The nanobody in this run covered a helical patch and its neighbouring loops on a phosphopantetheine-binding protein from Paenibacillus, a surface with hydrophobic side chains flanked by polar and charged ones. All structures and changes in binding here came from a computational model, and none was measured.

Target: MVTDPRLPSLRQAVAELLGRSDLSQTLDENESLQSLGLDSVKLINLVIMIEKQYAVMFDDSELLNENFDTLNKIMAKIDEKAGARA

Starting nanobody: QVQLVESGGGLVQAGGSLRLSCAASGRTSSTKYMGWFRQAPGKERESVAAIRLSSGLAHYADSVKGRFTISRDNSKNTVYLQMNSLKPEDTAVYYCAALLPNEYDPTRVEYYWGQGTQVTVSS

Predicted structure:
């Protein structure tokens, strides 16, 4: 089985932000993060980390909860920005 | 590295307004977000609002939406929190924070905190 190598780090980050250590191993990549408690301010923490770890920068228009609501969406946004900067 | 000084706290009647200021100094060029947090006695510190310094894009906790406004003046390295329609439950020490990525663990965010300013809302 091949999984995206970014998933462990992203799961850990989300688990820590939500105070749910169980999610570091179990968070489904299509689970809604808003329904798990990711609010607008916690989104900022996630954005700061993603921009640092993956060397990308998001525009203001992209900083919407809906764009970061699942791990799959987050990975897609990272790919979009990494491709645009290549 | 970043020093933060809050001001503008005080005692105010319910329904009143206060404006908090947070002046940043030191190595401010790497700071991309600043925010306001609060801590009431016996409670955990909670997020109130945050602002992206480059654009002024603001984010709010649900409990303060429509009543509080965060803004910034980059020429003064200062962030403001305009608090309107204040309620007794807004009583807390308000802290300014600068949010930066943790240098050693990219999955963590590092906070630089001010000393806090007391806001007391009487009924």
């Amino acid at each position: 089985m091949v999984t995206d190598p970014r998933l462990p780090s992203l799961r850990q980050a989300v688990a820590e932000l939500l105070g749910r250590s169980d999610l570091s191993q179990t968070l489904d990549e299509n689970e809604s993060l808003q329904s798990l408690g990711l609010d607008s301010v916690k989104l900022i923490n996630l954005v700061i980390m993603i921009e640092k770890q993956y060397a990308v920068m998001f525009d203001d228009s992209e900083l919407l909860n809906e764009n970061f609501d699942t791990l799959n969406k987050i990975m897609a946004k990272i790919d979009e920005k990494a491709g645009a900067r290549a | 590295q970043v020093q933060l000084v809050e001001s503008g706290g005080g005692l105010v009647q319910a329904g009143g307004s206060l404006r908090l200021s947070c002046a940043a100094s030191g190595r401010t060029s790497s700071t991309k977000y600043m925010g306001w947090f609060r801590q009431a006695p016996g409670k955990e510190r909670e997020s109130v609002a945050a602002i992206r310094l480059s654009s002024g894009l603001a984010h709010y906790a649900d409990s303060v939406k429509g009543r509080f406004t965060i803004s910034r003046d980059n020429s003064k390295n200062t962030v403001y929190l305009q608090m309107n329609s204040l309620k007794p439950e807004d009583t807390a020490v308000y802290y300014c924070a600068a949010l930066l990525p943790n240098e050693y663990d990219p999955t963590r965010v590092e906070y630089y905190w001010g000393q806090g300013t007391q806001v007391t809302v009487s009924s």

Numbering is sequential along each chain, with no antibody scheme applied. Every swap was in the binder and was made on the best design so far.

## Round 1: Y33V + L99I + P106K + T107V

The binder's Tyr33 lay against target Ile44 and Ile48, Leu99 against Ile48, and Pro106 against Gln53, while Thr107 only grazed the surface. This variant lost predicted affinity and could not be placed reliably. Trimming Tyr33 may have uncovered the isoleucines, but any of the four swaps could have been responsible.

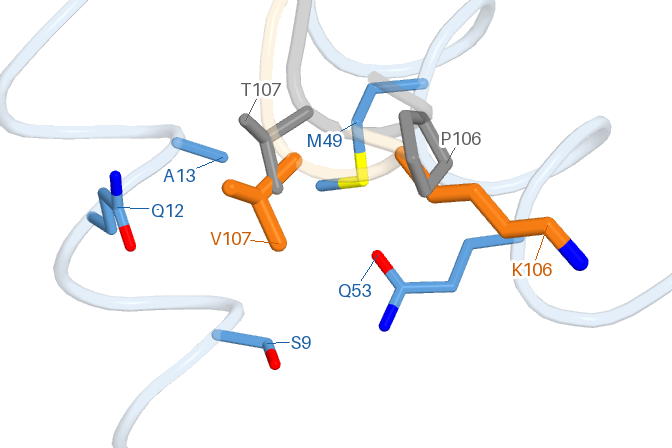
T107V and P106K near target Ala13, Met49 and Gln53, with old side chains gray, new ones orange and target residues blue. Dashes in these pictures mark polar contacts in a single prediction; the text counts only contacts that most of the models share.

## Round 2: R52A + L57I

In CDR2, Arg52 formed salt bridges with target Glu51 and Asp60, hydrogen-bonded to the Phe58 backbone and touched Leu63. Binder Leu57 rested on Asp60 and Leu63. The pair was expected to leave affinity about intact, and was not kept. Both new residues contacted Asp60, Ile57 also reached target Ser61, and binder Lys32 picked up a salt bridge to Glu51, perhaps covering for the arginine.

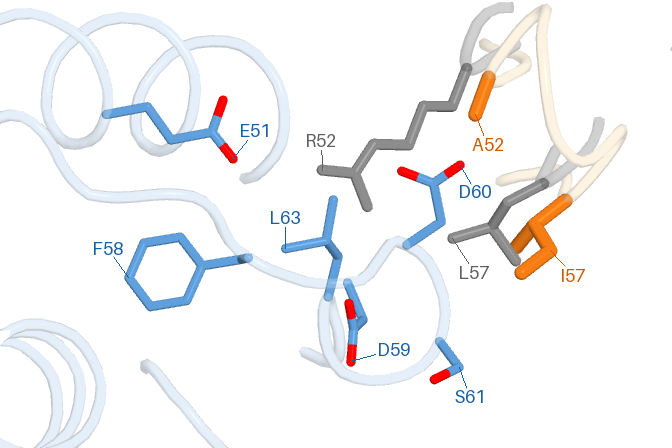
R52A and L57I beside target Glu51, Phe58, Asp60 and Leu63.

## Round 3: R52Y + H59E + L99V + P106H

Besides Arg52, Leu99 and Pro106, this changed the binder's His59, which hydrogen-bonded to target Ser40 and leaned on Ile44. The combination badly hurt predicted binding, leaving no trustworthy model of the complex. Burying a glutamate beside Ile44 could be costly, though that was just one suspect.

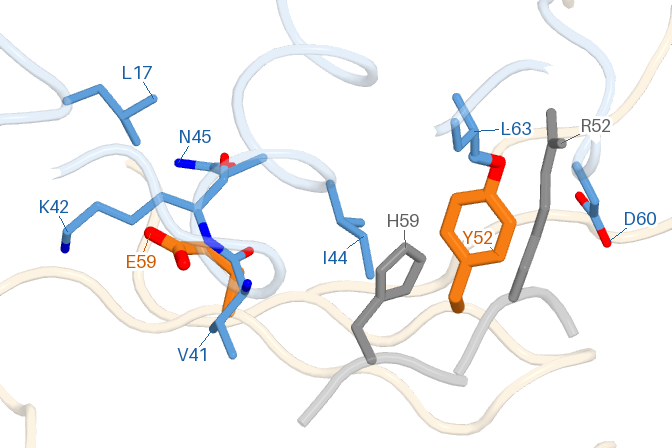
R52Y and H59E with target Val41, Ile44, Asp60 and Leu63.

## Round 4: R52W + H59T

These swaps replaced Arg52, the partner of target Glu51 and Asp60, and His59, the partner of Ser40 and Ile44. They sharply reduced modelled affinity, and the binder's position became uncertain. Tryptophan may have been too bulky, or threonine too short to span the histidine's site.

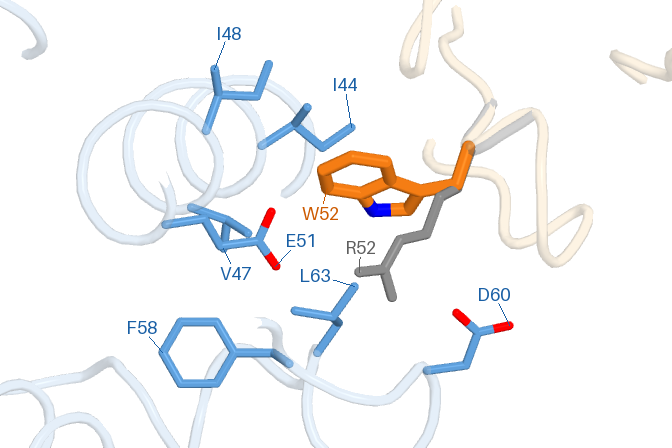
R52W laid onto the earlier design's pose, near target Ile48, Glu51 and Asp60.

## Round 5: K32R + P106T

The binder's Lys32 only brushed target Glu51 and Met57, and Pro106 sat on Gln53. The variant roughly kept its predicted affinity. Arg32 settled against Met57 and Thr106 against target Lys52 and Gln53, but these contacts apparently added little, so the starting design stayed.

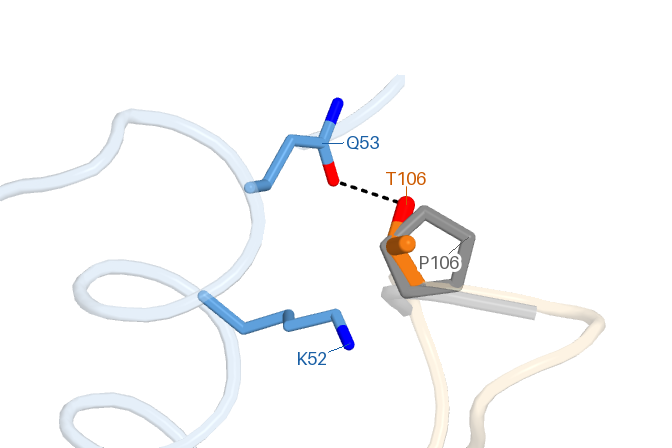
P106T next to target Lys52 and Gln53.

## Round 6: L57Y + T107R

Binder Leu57 contacted target Asp60 and Leu63, while Thr107 skimmed a patch including Ala13, Met49 and Gln53. The swaps were expected to lower affinity. Both added bulk, so crowding was plausible, but no dependable structure emerged to show it.

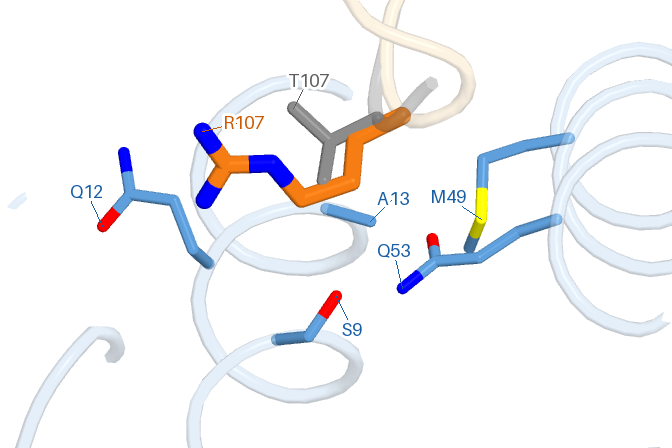
T107R near target Ser9, Ala13, Met49 and Gln53.

## Round 7: Y33L + H59E

The binder's Tyr33 and His59 shared target Ile44, with Tyr33 also covering Ile48 and His59 bonding to Ser40. Changing both did heavy damage to predicted binding, and the docking was unreliable. Losing both rings probably left Ile44 poorly covered, although the new charge might also have mattered.

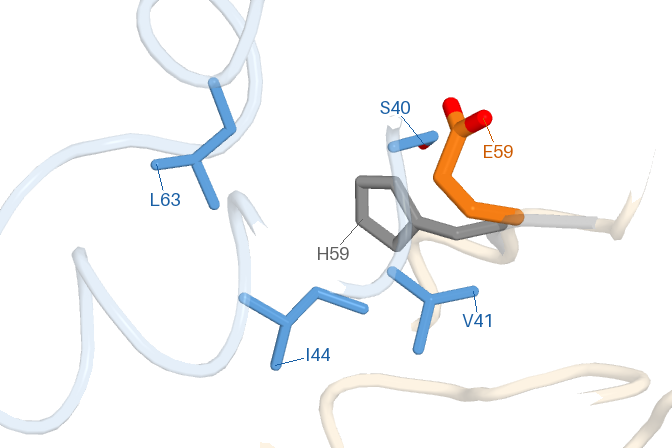
H59E laid onto the earlier design's pose, beside target Ser40, Val41 and Ile44.

## Round 8: S55A + Y111N

Binder Ser55 hydrogen-bonded to target Asp60, and Tyr111 to Asn45. The substitutions greatly reduced computed affinity, with no convincing binding mode. Alanine has no hydroxyl, and asparagine was probably too short to stand in for tyrosine, but their effects could not be separated.

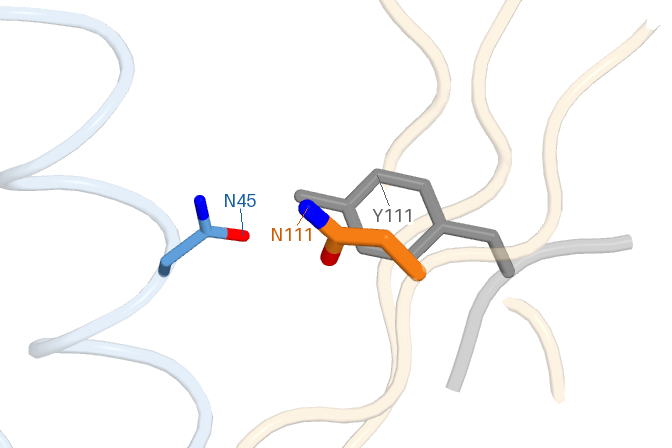
Y111N with target Asn45.

## Round 9: L100I + R108K

In CDR3, Leu100 was only in light contact with target Ile48, and Arg108 formed a salt bridge with Glu16. The variant held about the same predicted affinity and was set aside. Ile100 remained marginal and Lys108 hardly reached Glu16, suggesting that this salt bridge was worth little.

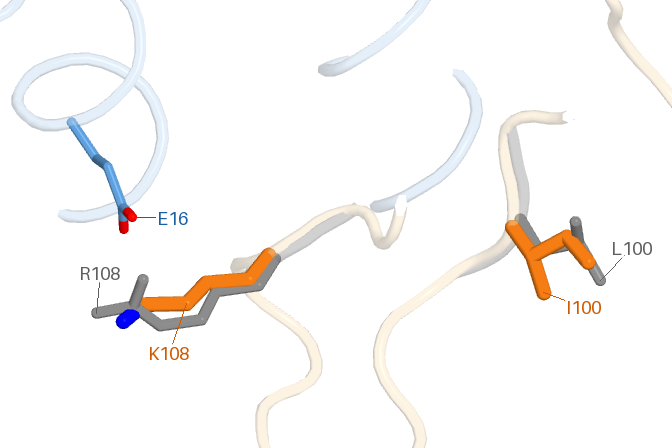
R108K and L100I, shown with target Glu16.

## Round 10: H59R + V109G

The binder's His59 engaged target Ser40 and Ile44, and Val109 rested on Asn45 and Ile48. This pair was expected to raise affinity and became the best design so far.

Arg59 lay across target Ser40, Val41 and Ile44 and hydrogen-bonded to the Leu63 backbone, while Gly109 just skimmed Lys52. New hydrogen bonds linked binder Tyr33 to Glu51, binder Ser47 to Asn45, and the binder's Tyr60 backbone to Ser40. Binder Pro106 left Gln53. Arginine's reach or the room freed by glycine may have let the nanobody reseat itself.

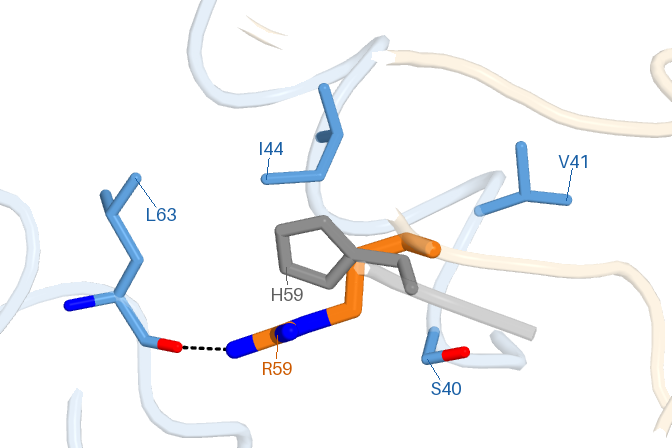
H59R among target Ser40, Val41, Ile44 and Leu63.

## Round 11: K32Y + R52K

Binder Lys32 now rested on target Met57, and Arg52 still held Glu51, Asp60 and the Phe58 backbone. The swaps severely hurt predicted binding, and the model could not settle on an arrangement. Since Arg52 had been dispensable in round 2, losing Lys32, its apparent substitute at Glu51, may have been the larger problem.

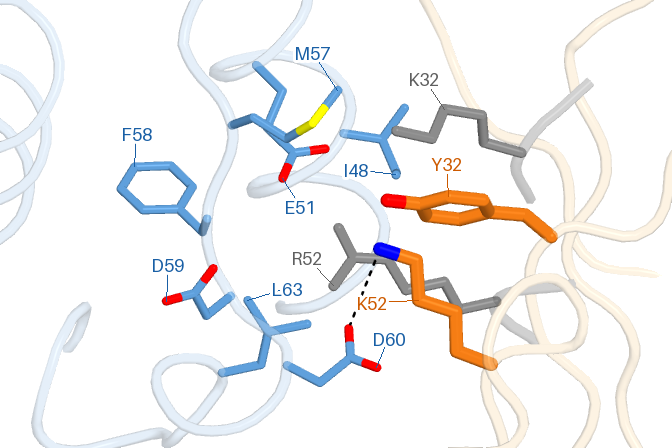
R52K and K32Y near target Glu51, Met57, Phe58 and Asp60.

## Round 12: R59H + N102G + R108E + E110L

The binder's Arg59 spanned target Ser40, Val41 and Ile44 and bonded to the Leu63 backbone. In CDR3, Asn102 had no lasting contact, Arg108 paired with target Glu16, and Glu110 grazed Lys52. The substitutions enhanced modelled affinity, and all four were carried forward.

Leu110 packed against target Ile48, Met49 and Lys52, and the backbones of binder Leu100, Pro101 and Gly102 hydrogen-bonded to that lysine. His59 regained its Ser40 bond while covering Val41 and Ile44. Glu108 made no consistent contact, and the hydrogen bonds gained in round 10 disappeared. Leucine suits that greasy patch, and glycine may have helped the loop fold around the lysine, but neither was tested alone.

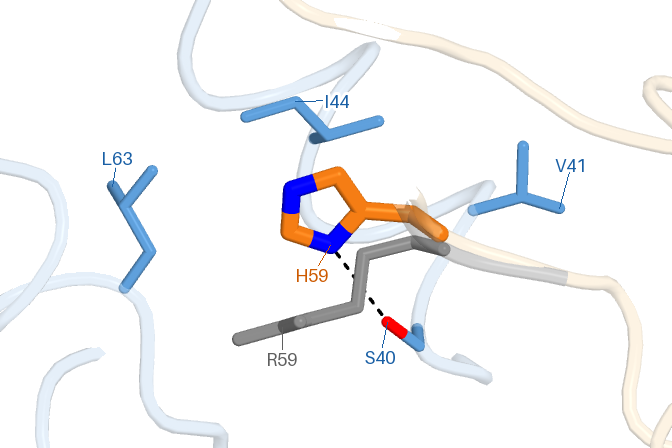
R59H among target Ser40, Val41, Ile44 and Leu63.

## Round 13: K32Y + A58T + L100A + L110Q

Binder Lys32 touched target Met57, Ala58 had no regular partner, the Leu100 backbone bonded to Lys52, and Leu110 covered Ile48, Met49 and Lys52. The variant lost much of its predicted affinity and had no credible placement. A polar glutamine would be a poor match for the leucine's patch, and K32Y had also been part of the drop in round 11.

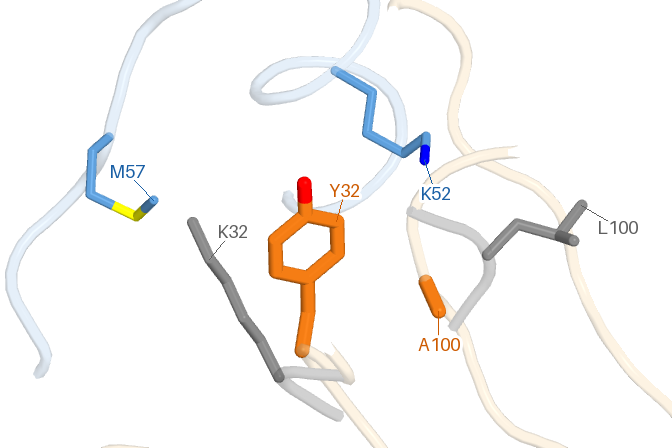
K32Y and L100A laid onto the earlier design's pose, with target Lys52 and Met57.

## Round 14: Y33V + Y111N

The binder's Tyr33 still covered target Ile44 and Ile48, and Tyr111 still bonded to Asn45. Shortening both was expected to lower affinity steeply, and the complex was too uncertain to inspect. Each swap had appeared in an earlier losing variant, hinting that these sites needed tyrosine's reach.

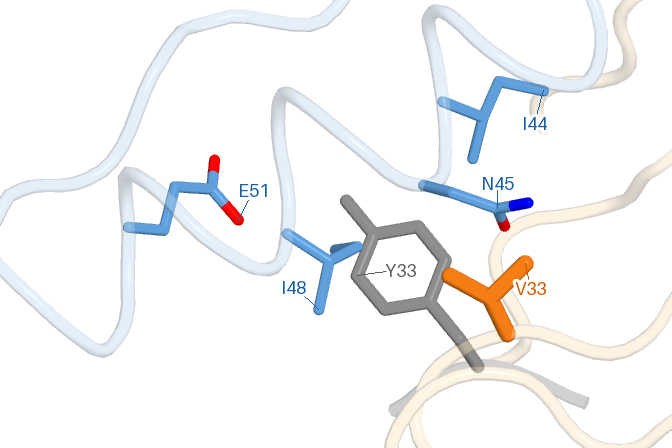
Y33V near target Ile44, Asn45, Ile48 and Glu51.

## Round 15: S55V + L99M + P101F + L110R

Binder Ser55 bonded to target Asp60, Leu99 touched Ile48, the Pro101 backbone bonded to Lys52, and Leu110 lay on Ile48, Met49 and Lys52. This set hurt predicted binding considerably and gave no well-defined complex. Arg110 would have put a positive charge beside the target's lysine, and losing the proline might have reshaped CDR3.

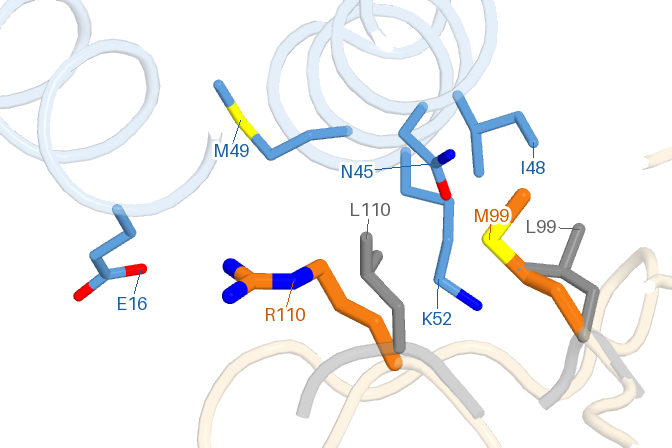
L110R and L99M laid onto the earlier design's pose, near target Ile48, Met49 and Lys52.

## Round 16: R52P + S55Y

The binder's Arg52 paired with target Glu51 and Asp60 and bonded to the Phe58 backbone, while Ser55 also bonded to Asp60. The substitutions enhanced predicted affinity, giving a new best design so far.

Pro52 and Tyr55 only grazed Asp60. Instead, binder Lys32 took over Glu51 and the Phe58 backbone, and binder Tyr33 hydrogen-bonded to Asp60. The backbone bonds from Leu100 and Pro101 to target Lys52 were lost. As in round 2, a small residue at binder position 52 seemed to make room for Lys32, though the new residues' own contacts did not explain the gain.

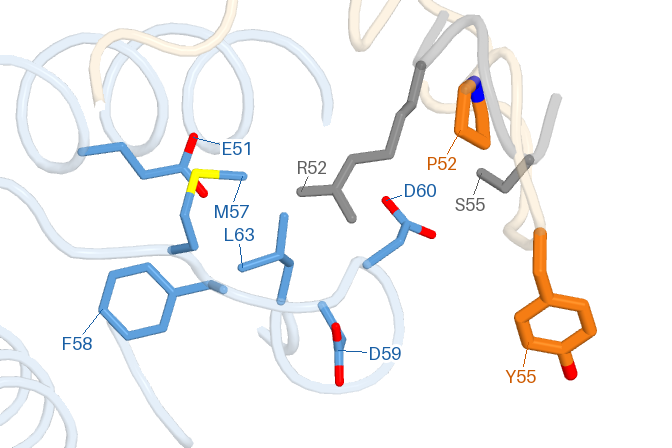
R52P and S55Y beside target Glu51, Met57, Phe58 and Asp60.

## Round 17: P52R + E108R

Binder Pro52 was scarcely in contact with target Asp60, and the Glu108 backbone now hydrogen-bonded to target Lys52. The variant with both original arginines restored lost a great deal of predicted affinity and could not be positioned with confidence. Both had been accommodated earlier, so context probably mattered: Arg52 may now have competed with Lys32, or Arg108 may have repelled the target's lysine.

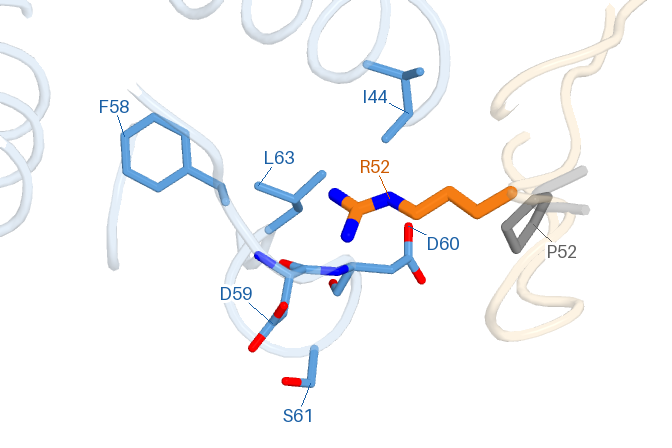
P52R laid onto the earlier design's pose, near target Phe58, Asp60 and Leu63.

## What the predictions favor

The best design overall came from round 16 and differed from the start by R52P + S55Y + N102G + R108E + V109G + E110L. Its predicted binding was far better than the starting design's, with a moderately confident interface.

Final nanobody: QVQLVESGGGLVQAGGSLRLSCAASGRTSSTKYMGWFRQAPGKERESVAAIPLSYGLAHYADSVKGRFTISRDNSKNTVYLQMNSLKPEDTAVYYCAALLPGEYDPTEGLYYWGQGTQVTVSS

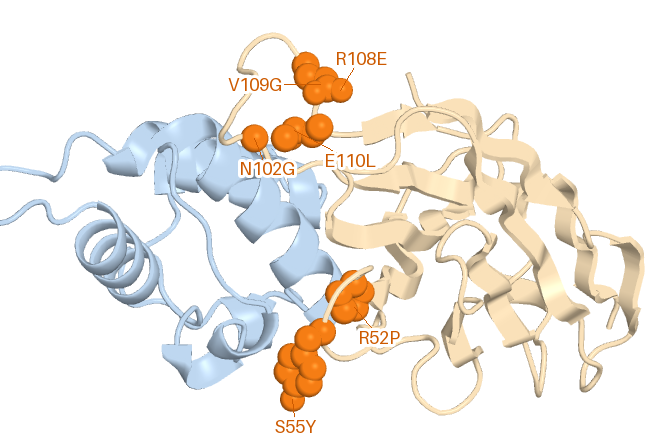
The final complex, with the target pale blue, the binder pale orange and side chains that differ from the start as orange spheres.

Swaps always came in groups, so preferences at single positions are inferences. The predictions favored hydrophobic cover over the target's Val41, Ile44, Ile48 and Met49, supplied by the binder's Tyr33, Leu99, Leu110 and His59. Arginine also served at binder position 59.

Around that core, they favored well-placed polar partners: binder Lys32 for target Glu51 and the Phe58 backbone, Tyr33 and His59 for Asp60, His59 for Ser40, and Tyr111 and framework Ser47 for Asn45. The target's Lys52 was met by backbone groups from a CDR3 with glycines at 102 and 109. Binder position 52 could be small, and the salt bridge to target Glu16 appeared expendable.

The changes to avoid, judging by the variants predicted to bind worse, were smaller side chains at binder positions 33 and 111, tyrosine at 32, large aromatics at 52, glutamate or threonine at 59, polar or charged residues at 110, and restoring arginine at both 52 and 108 in the final design.